# Substitutions in a nanobody against a Blautia PqqD family protein

The target was a PqqD family protein from Blautia, possibly a single domain of it.

Target sequence: MKIREGFVIREIGGEILGVATGGAAEDFHGMLVLNETAREIWNGLEAGKSEADILELIVERYDVEEETARKDMKHMIEKMKEAGILIP

Starting nanobody, numbered sequentially along the chain: QVQLVESGGGLVQAGGSLRLSCAASGSVTPDDEVGWYRQAPGKQRELVAAIISPRIKFYADSVKGRFTLSRDNAKNTVYLQMNSLKPEDTAVYYCNVKANRDYWGQGTQVTVSS

Co-folded model of the target and the binder:
Amino acid sequence: MKIREGFVIREIGGEILGVATGGAAEDFHGMLVLNETAREIWNGLEAGKSEADILELIVERYDVEEETARKDMKHMIEKMKEAGILIP
Amino acid sequence: QVQLVESGGGLVQAGGSLRLSCAASGSVTPDDEVGWYRQAPGKQRELVAAIISPRIKFYADSVKGRFTLSRDNAKNTVYLQMNSLKPEDTAVYYCNVKANRDYWGQGTQVTVSS
């Protein structure tokens, strides 16, 4: 499971933006705005980390209950797949 | 069942601002994707902005920097703040919630005069 080629993160003006470049920009006409935990999940997926490793990082760095973080991360991943940002 | 009631549309001069509201009733959760679409006469309906998940928002290139989408979970209401409005923003704006199925409001007209 990995982020589709051409999607990148930029930080501009204090906002965390996900943008499509290259071929991905042909069918994705907009930008994403991520919060800090979404950035951590994105970075972990891009680095090829497992969901378990990413979850461990989130729980360590943020004051969040593990089961809540697990559900939130699973939901985000599902939405990224539906939007075509994340591929098997 | 989910019912969506849009409000806040109207006539405004170019450069002005409007805030659209979408009040949802029924079984809507904070995790359900919510957003705004618009359709101008003779054009296809297009996605304007969406809260894809609690952690990710989407904005179309045409509205980035001018429109801000927010959600008040306590009121079960989604807001679209539209600033620096242009005549090309003239359209019927539709609220959408993706829950167990897609739900749509009836639409609210936004007209921007020069």
């Amino acid at each position: 499971m990995k982020i589709r080629e051409g999607f990148v993160i930029r930080e501009i003006g204090g906002e965390i933006l996900g943008v499509a470049t290259g071929g991905a920009a042909e069918d994705f006409h907009g930008m994403l705005v991520l919060n800090e935990t979404a950035r951590e999940i994105w970075n972990g997926l891009e680095a090829g980390k497992s969901e378990a490793d990413i979850l461990e990082l989130i729980v360590e760095r943020y004051d969040v209950e593990e089961e809540t973080a697990r559900k939130d991360m699973k939901h985000m991943i599902e939405k990224m797949k539906e939007a075509g940002i994340l591929i098997p | 069942q989910v019912q969506l009631v849009e409000s806040g549309g109207g006539l405004v001069q170019a450069g002005g601002s409007l805030r659209l509201s979408c009040a949802a009733s029924g079984s809507v959760t904070p995790d359900d994707e919510v957003g705004w679409y618009r359709q101008a006469p003779g054009k296809q309906r297009e996605l304007v902005a969406a809260i894809i998940s609690p952690r990710i928002k989407f904005y179309a290139d045409s509205v980035k920097g001018r429109f801000t989408l927010s959600r008040d979970n306590a009121k079960n209401t989604v807001y679209l703040q539209m600033n620096s409005l242009k005549p090309e923003d003239t359209a019927v704006y539709y609220c959408n919630v993706k829950a167990n199925r897609d739900y749509w409001g009836q639409g609210t007209q936004v007209t921007v005069s020069s």

Every structure and effect on binding described here was predicted computationally, and none was measured.

## Step 1: arginine in place of Phe58

Taken alone, arginine in place of Phe58 in CDR2 was predicted to bind far less tightly than the reference, at this point the starting design. The phenylalanine had rested against the target's Phe28, His29, Gly30 and Leu32. The variant could not be placed reliably, perhaps because a flexible, charged side chain suited this largely nonpolar patch poorly.

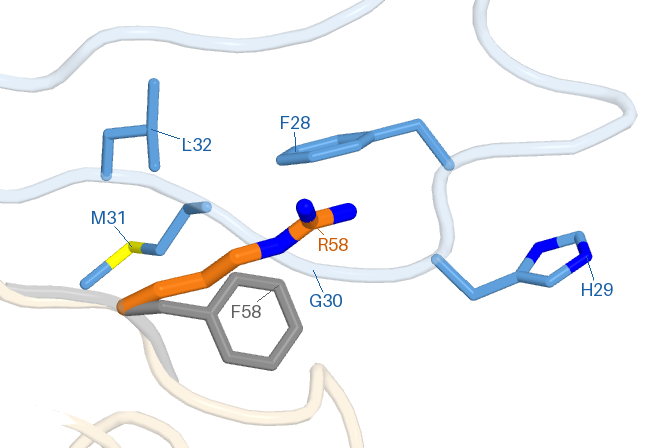
Arginine (orange) in place of Phe58 (gray), laid onto the reference pose, with target residues Phe28 to Leu32 in blue. In every panel, a dashed line is a polar contact in that particular model; only those that persist from model to model count as bonds in the text.

## Step 2: tyrosine in place of Ile56

Tyrosine in place of Ile56 in CDR2 was highly unfavorable for predicted binding. The isoleucine had lain against Leu32 on a target strand and Met76 on a target helix. No dependable binding pose emerged, and a long ring ending in a hydroxyl may have been too bulky or polar for that space.

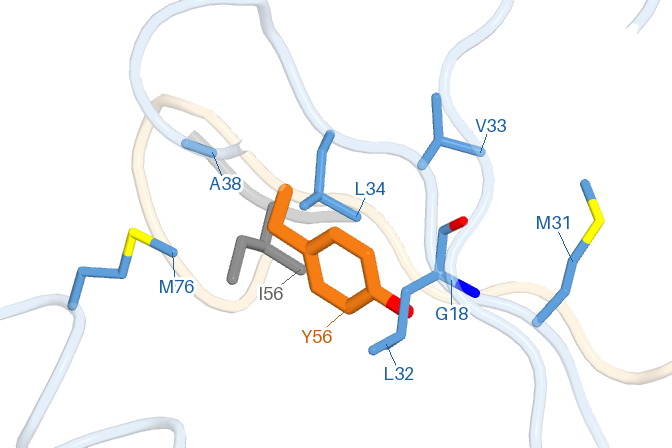
Tyrosine in place of Ile56, laid onto the reference pose, with target Leu32, Leu34 and Met76.

## Step 3: isoleucine in place of Tyr59

Compared with the reference, isoleucine in place of Tyr59 in CDR2 produced tighter modelled binding. The backbone hydrogen bond to target Met31 survived, while side-chain packing shifted from target Val33 to Met31. Binder Asp61 also gained a backbone-to-backbone hydrogen bond with target His29, suggesting that the smaller aliphatic residue let the two chains pair more closely. This variant became the reference.

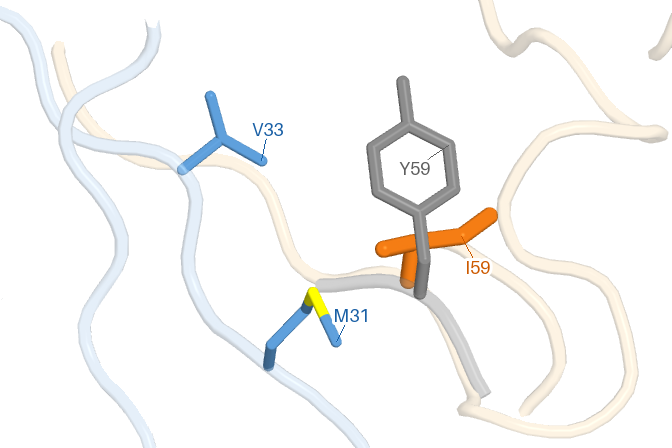
Isoleucine in place of Tyr59, with target Met31 and Val33.

## Step 4: valine in place of Ile59

Engineered into the new reference, valine in place of Ile59 loosened predicted binding. The backbone bond to target Met31 remained, but the packing against it disappeared, as did a salt bridge between binder Lys64 and target Glu15. Valine, one carbon smaller, probably lacked the reach, and isoleucine was kept.

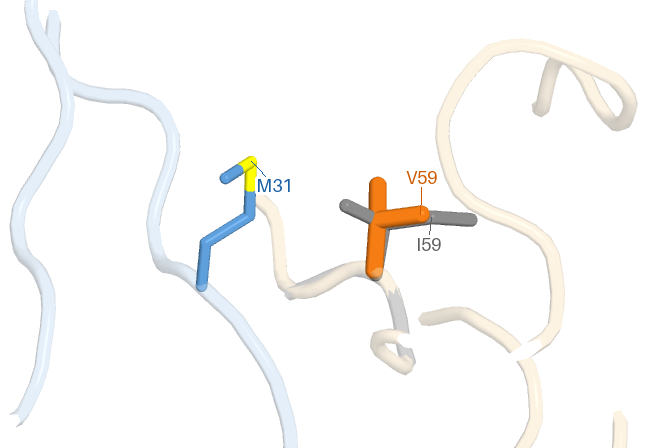
Valine in place of Ile59, beside target Met31.

## Step 5: arginine in place of Phe58, alongside Ile59

Carrying arginine in place of Phe58, the binder formed a computed interaction far weaker than that of the reference. The ring had covered target Phe28, Gly30 and Leu32, and without it the placement was again uncertain. Having isoleucine next door did not make arginine tolerable.

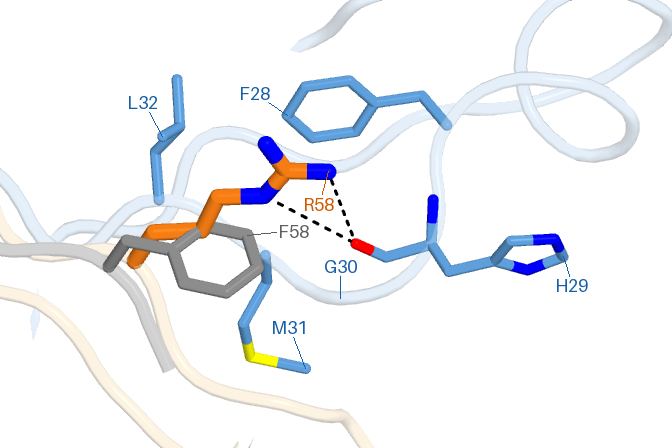
Arginine in place of Phe58, with target residues Phe28 to Leu32.

## Step 6: serine in place of Arg55

For serine in place of Arg55 in CDR2, the prediction was improved binding relative to the reference. Arginine had packed against target Asn35 and Asp72 and formed a salt bridge with the latter. Serine kept only the backbone hydrogen bond to Asn35, so the contacts did not explain the gain. Possibly the bridge had not repaid the cost of confining a long, charged side chain. Ser55 joined the reference.

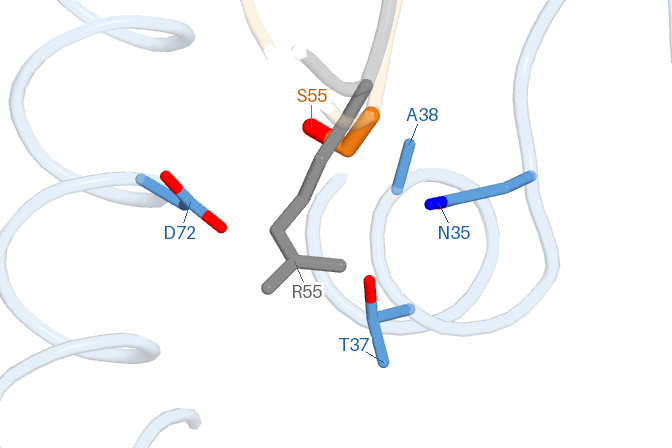
Serine in place of Arg55, with target Asn35, Thr37 and Asp72.

## Step 7: proline in place of Lys57

On its own, proline in place of Lys57 in CDR2 was expected to bind much less tightly than the reference. Lysine had made a backbone-to-backbone hydrogen bond with Val33 on the target strand, and the variant had no trustworthy pose. Proline lacks an amide hydrogen and restricts the backbone, either of which could have disrupted that pairing.

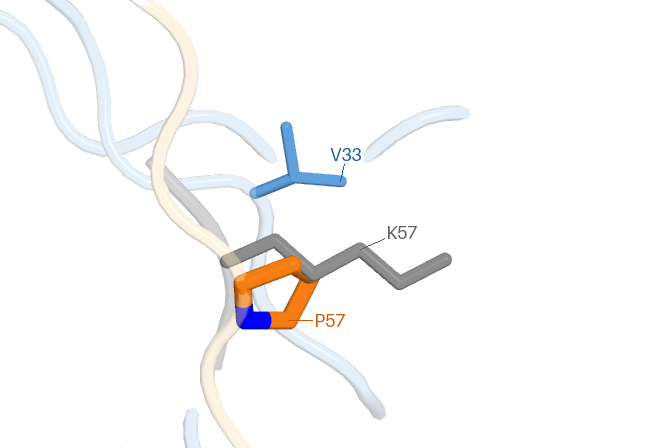
Proline in place of Lys57, opposite target Val33.

## Step 8: valine in place of Asp31

Valine in place of Asp31 in CDR1 was roughly neutral for predicted binding. In this reference the aspartate formed a salt bridge with target Lys71, whereas valine only grazed target His75. The bridge apparently contributed little, as is common for ion pairs exposed to water. The reference kept aspartate.

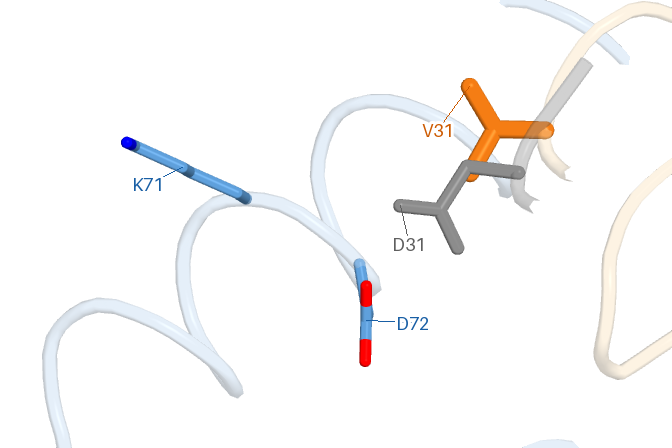
Valine in place of Asp31, with target Lys71 and Asp72.

## Step 9: proline in place of Ile56

Proline in place of Ile56 produced far looser modelled binding than the reference. Isoleucine had spanned target Leu32 and Met76, while the variant could not be positioned with any certainty. Proline probably filled that space poorly and may have distorted the backbone between binder residues 55 and 57, both hydrogen-bonded to the target.

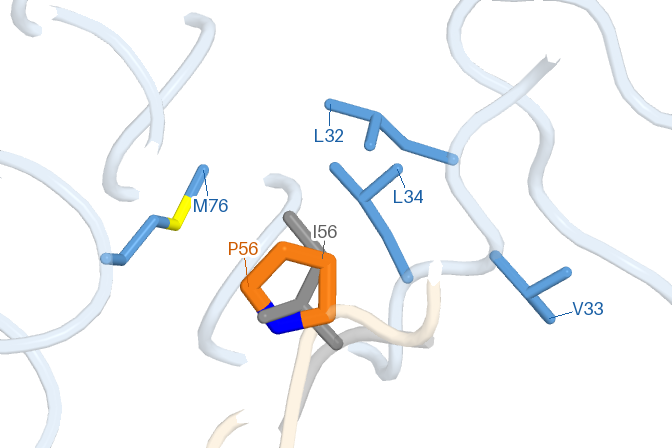
Proline in place of Ile56, with target Leu32, Val33, Leu34 and Met76.

## Step 10: glycine in place of Ser53

Introduced into the reference, glycine in place of Ser53 in CDR2 weakened predicted binding. Serine had packed against His75 on the target helix, which glycine hardly reached. Binder Ser55 gained a hydrogen bond to target Asn35, but this did not compensate. Removing the side chain may have both reduced contact and made the loop too flexible.

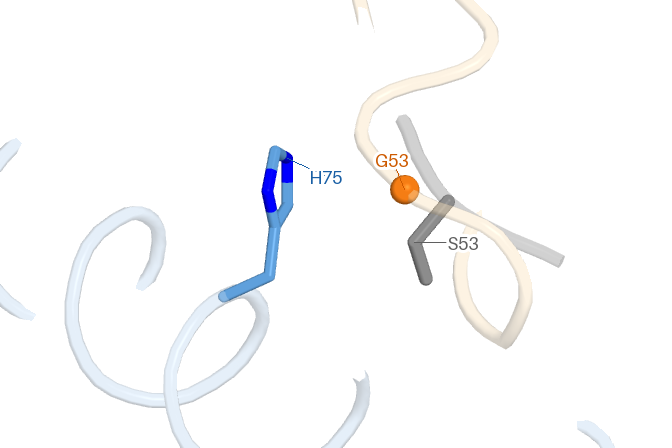
Glycine in place of Ser53, near target His75.

## Step 11: tryptophan in place of Lys57

With tryptophan in place of Lys57, the binder's computed interaction was weaker than the reference's. The backbone hydrogen bond to target Val33 persisted and the large ring added no contact, leaving the decline unexplained by the contacts. Lysine stayed.

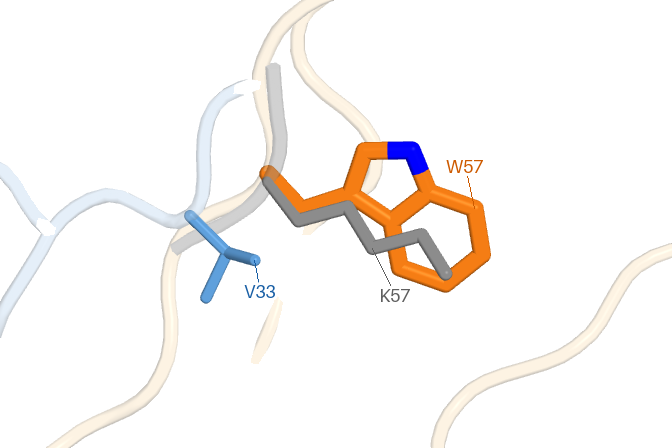
Tryptophan in place of Lys57, opposite target Val33.

## Step 12: serine in place of Asp31

The prediction for serine in place of Asp31 was essentially unchanged binding. The salt bridge to target Lys71 gave way to faint contact with Lys71 and His75, and binder Ser53 stopped packing against His75. Together with valine, this suggested that position 31 did not need its charge. The substitution was not carried forward.

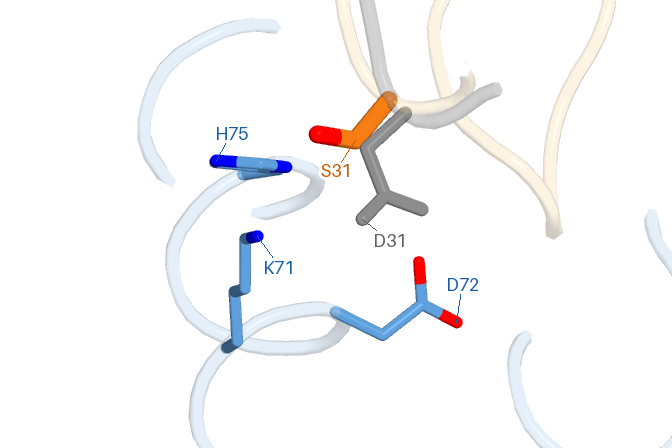
Serine in place of Asp31, with target Lys71, Asp72 and His75.

## Step 13: methionine in place of Glu33

Taken alone, methionine in place of Glu33 in CDR1 was predicted to bind less tightly than the reference. Glutamate had formed a salt bridge with Lys79 on the target helix, whereas methionine merely brushed target Lys79 and Glu82. Binder Ser53 also lost its packing on target His75, but that had been tolerated in the previous step, making the missing charge the likelier cause. Glutamate stayed.

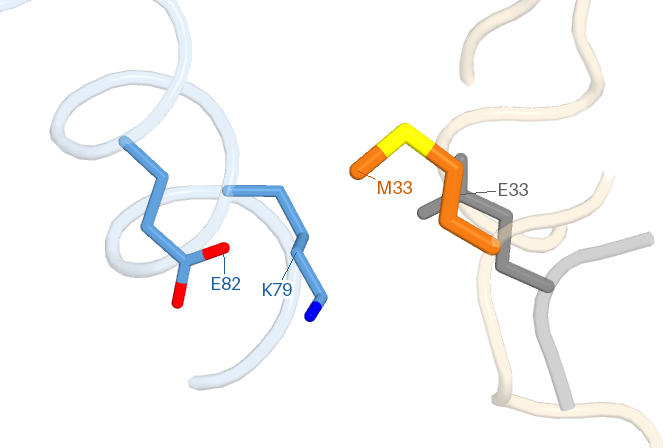
Methionine in place of Glu33, with target Lys79 and Glu82.

## Step 14: histidine in place of Pro54

Histidine in place of Pro54 in CDR2 was about neutral for modelled binding. Proline had only skimmed target Asn35 and Asp72, while histidine packed against Asp72. The added contact brought no evident benefit, and the reference kept proline.

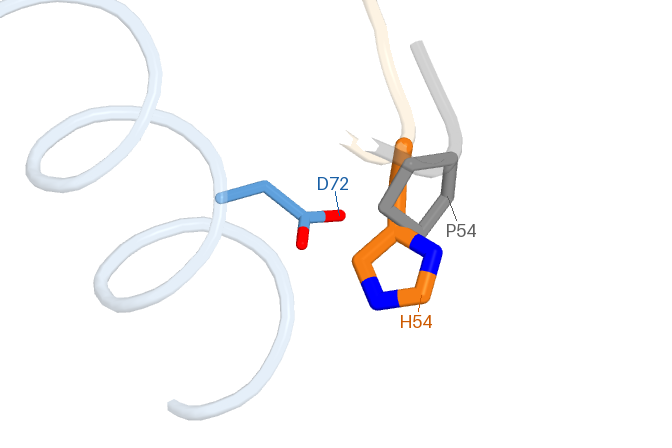
Histidine in place of Pro54, beside target Asp72.

## Step 15: valine in place of Ile56

Valine in place of Ile56 produced predicted binding about equivalent to the reference. It retained the contacts with target Leu32 and Met76 and added Leu34, while binder Ser53 lost its packing on target His75. Set against tyrosine and proline, this suggested that the site suited a compact, branched hydrophobic residue. Isoleucine was retained.

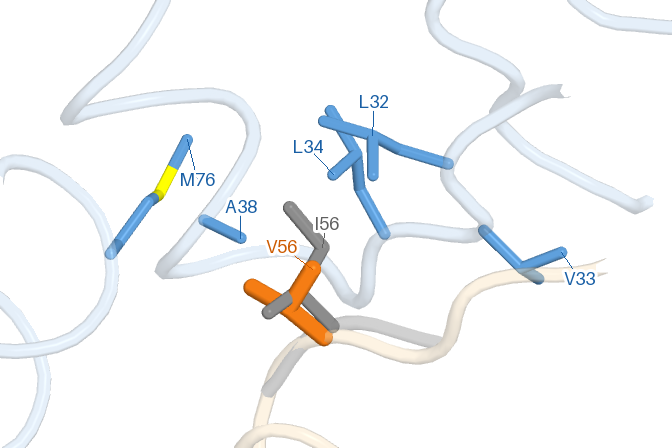
Valine in place of Ile56, with target Leu32, Leu34 and Met76.

## Step 16: threonine in place of Phe58

Built into the reference, threonine in place of Phe58 greatly loosened computed binding. Packing on target Phe28, Gly30 and Leu32 was exchanged for a hydrogen bond to the backbone of target Met31, and binder Asp61 lost its backbone bond with target His29. With both a small polar residue and a long charged one faring badly, the ring's broad nonpolar face seemed to be what mattered.

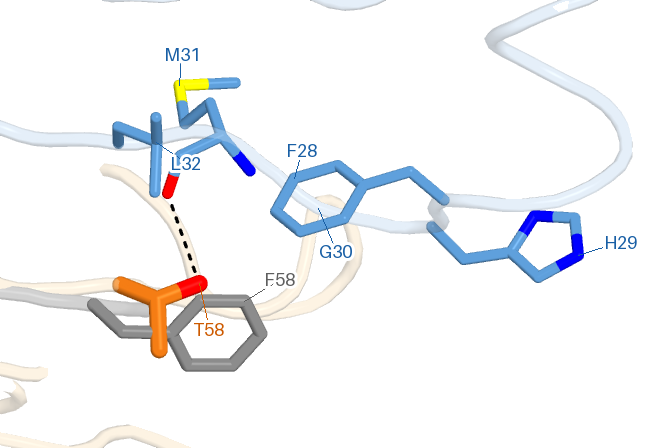
Threonine in place of Phe58, with target residues Phe28 to Leu32.

## Step 17: threonine in place of Ser53

Carrying threonine in place of Ser53, the binder formed a stronger predicted interaction than the reference did. Threonine kept the packing on target His75 and extended it to Lys79, plausibly through its extra methyl group. Binder Ser55 gained a hydrogen bond to target Asn35, but it had also done so with glycine, so packing or a steadier loop better explained the gain. This variant became the reference.

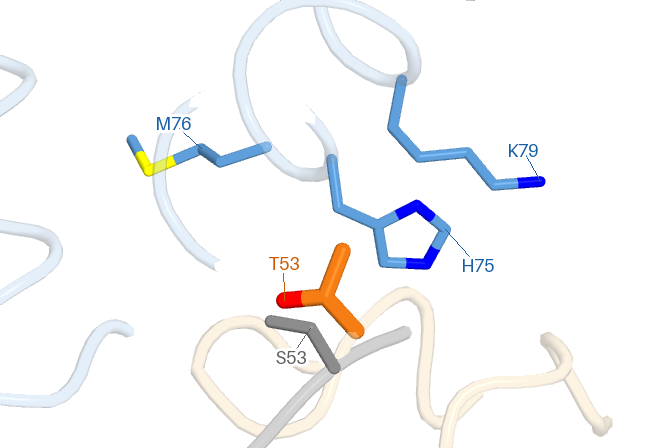
Threonine in place of Ser53, with target His75, Met76 and Lys79.

## The resulting design

The best design combined Thr53, Ser55 and Ile59. It had a confidently modelled interface and was predicted to bind far better than the starting nanobody.

Final sequence: QVQLVESGGGLVQAGGSLRLSCAASGSVTPDDEVGWYRQAPGKQRELVAAIITPSIKFIADSVKGRFTLSRDNAKNTVYLQMNSLKPEDTAVYYCNVKANRDYWGQGTQVTVSS

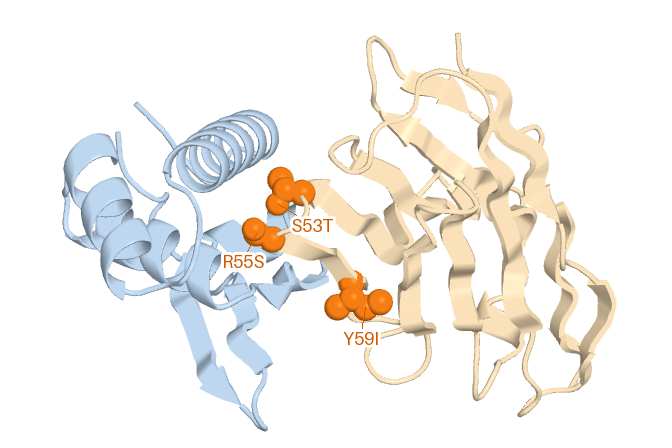
The final complex, with the target in pale blue, the binder in pale orange and the side chains that differ from the start as orange spheres.

## What this target wants from a binder

The predictions favored a binder whose CDR2 and adjoining framework ran along the target's strand, with backbone hydrogen bonds from binder residues 55, 57, 59 and 61 to target Asn35, Val33, Met31 and His29, respectively. Along that stretch they favored phenylalanine at 58, covering target Phe28, Gly30 and Leu32, and isoleucine or valine at 56, against target Leu32 and Met76. Isoleucine was preferred to tyrosine or valine at 59, serine to arginine at 55, and lysine to either replacement at 57.

Against the target's helix, they favored threonine at binder position 53, packing on His75 and Lys79, and glutamate at 33, pairing with Lys79. Binder Ile52 also packed on Lys79, and binder Lys64 paired with target Glu15, though neither was varied. Positions 31 and 54 tolerated the substitutions tried.

The predictions argued most strongly against proline at 56 or 57, tyrosine at 56, and arginine or threonine at 58. They also disfavored glycine at 53, tryptophan at 57 and methionine at 33. Salt bridges had to be judged individually: the one to target Lys79 appeared worth keeping, while those to Lys71 and Asp72 appeared dispensable.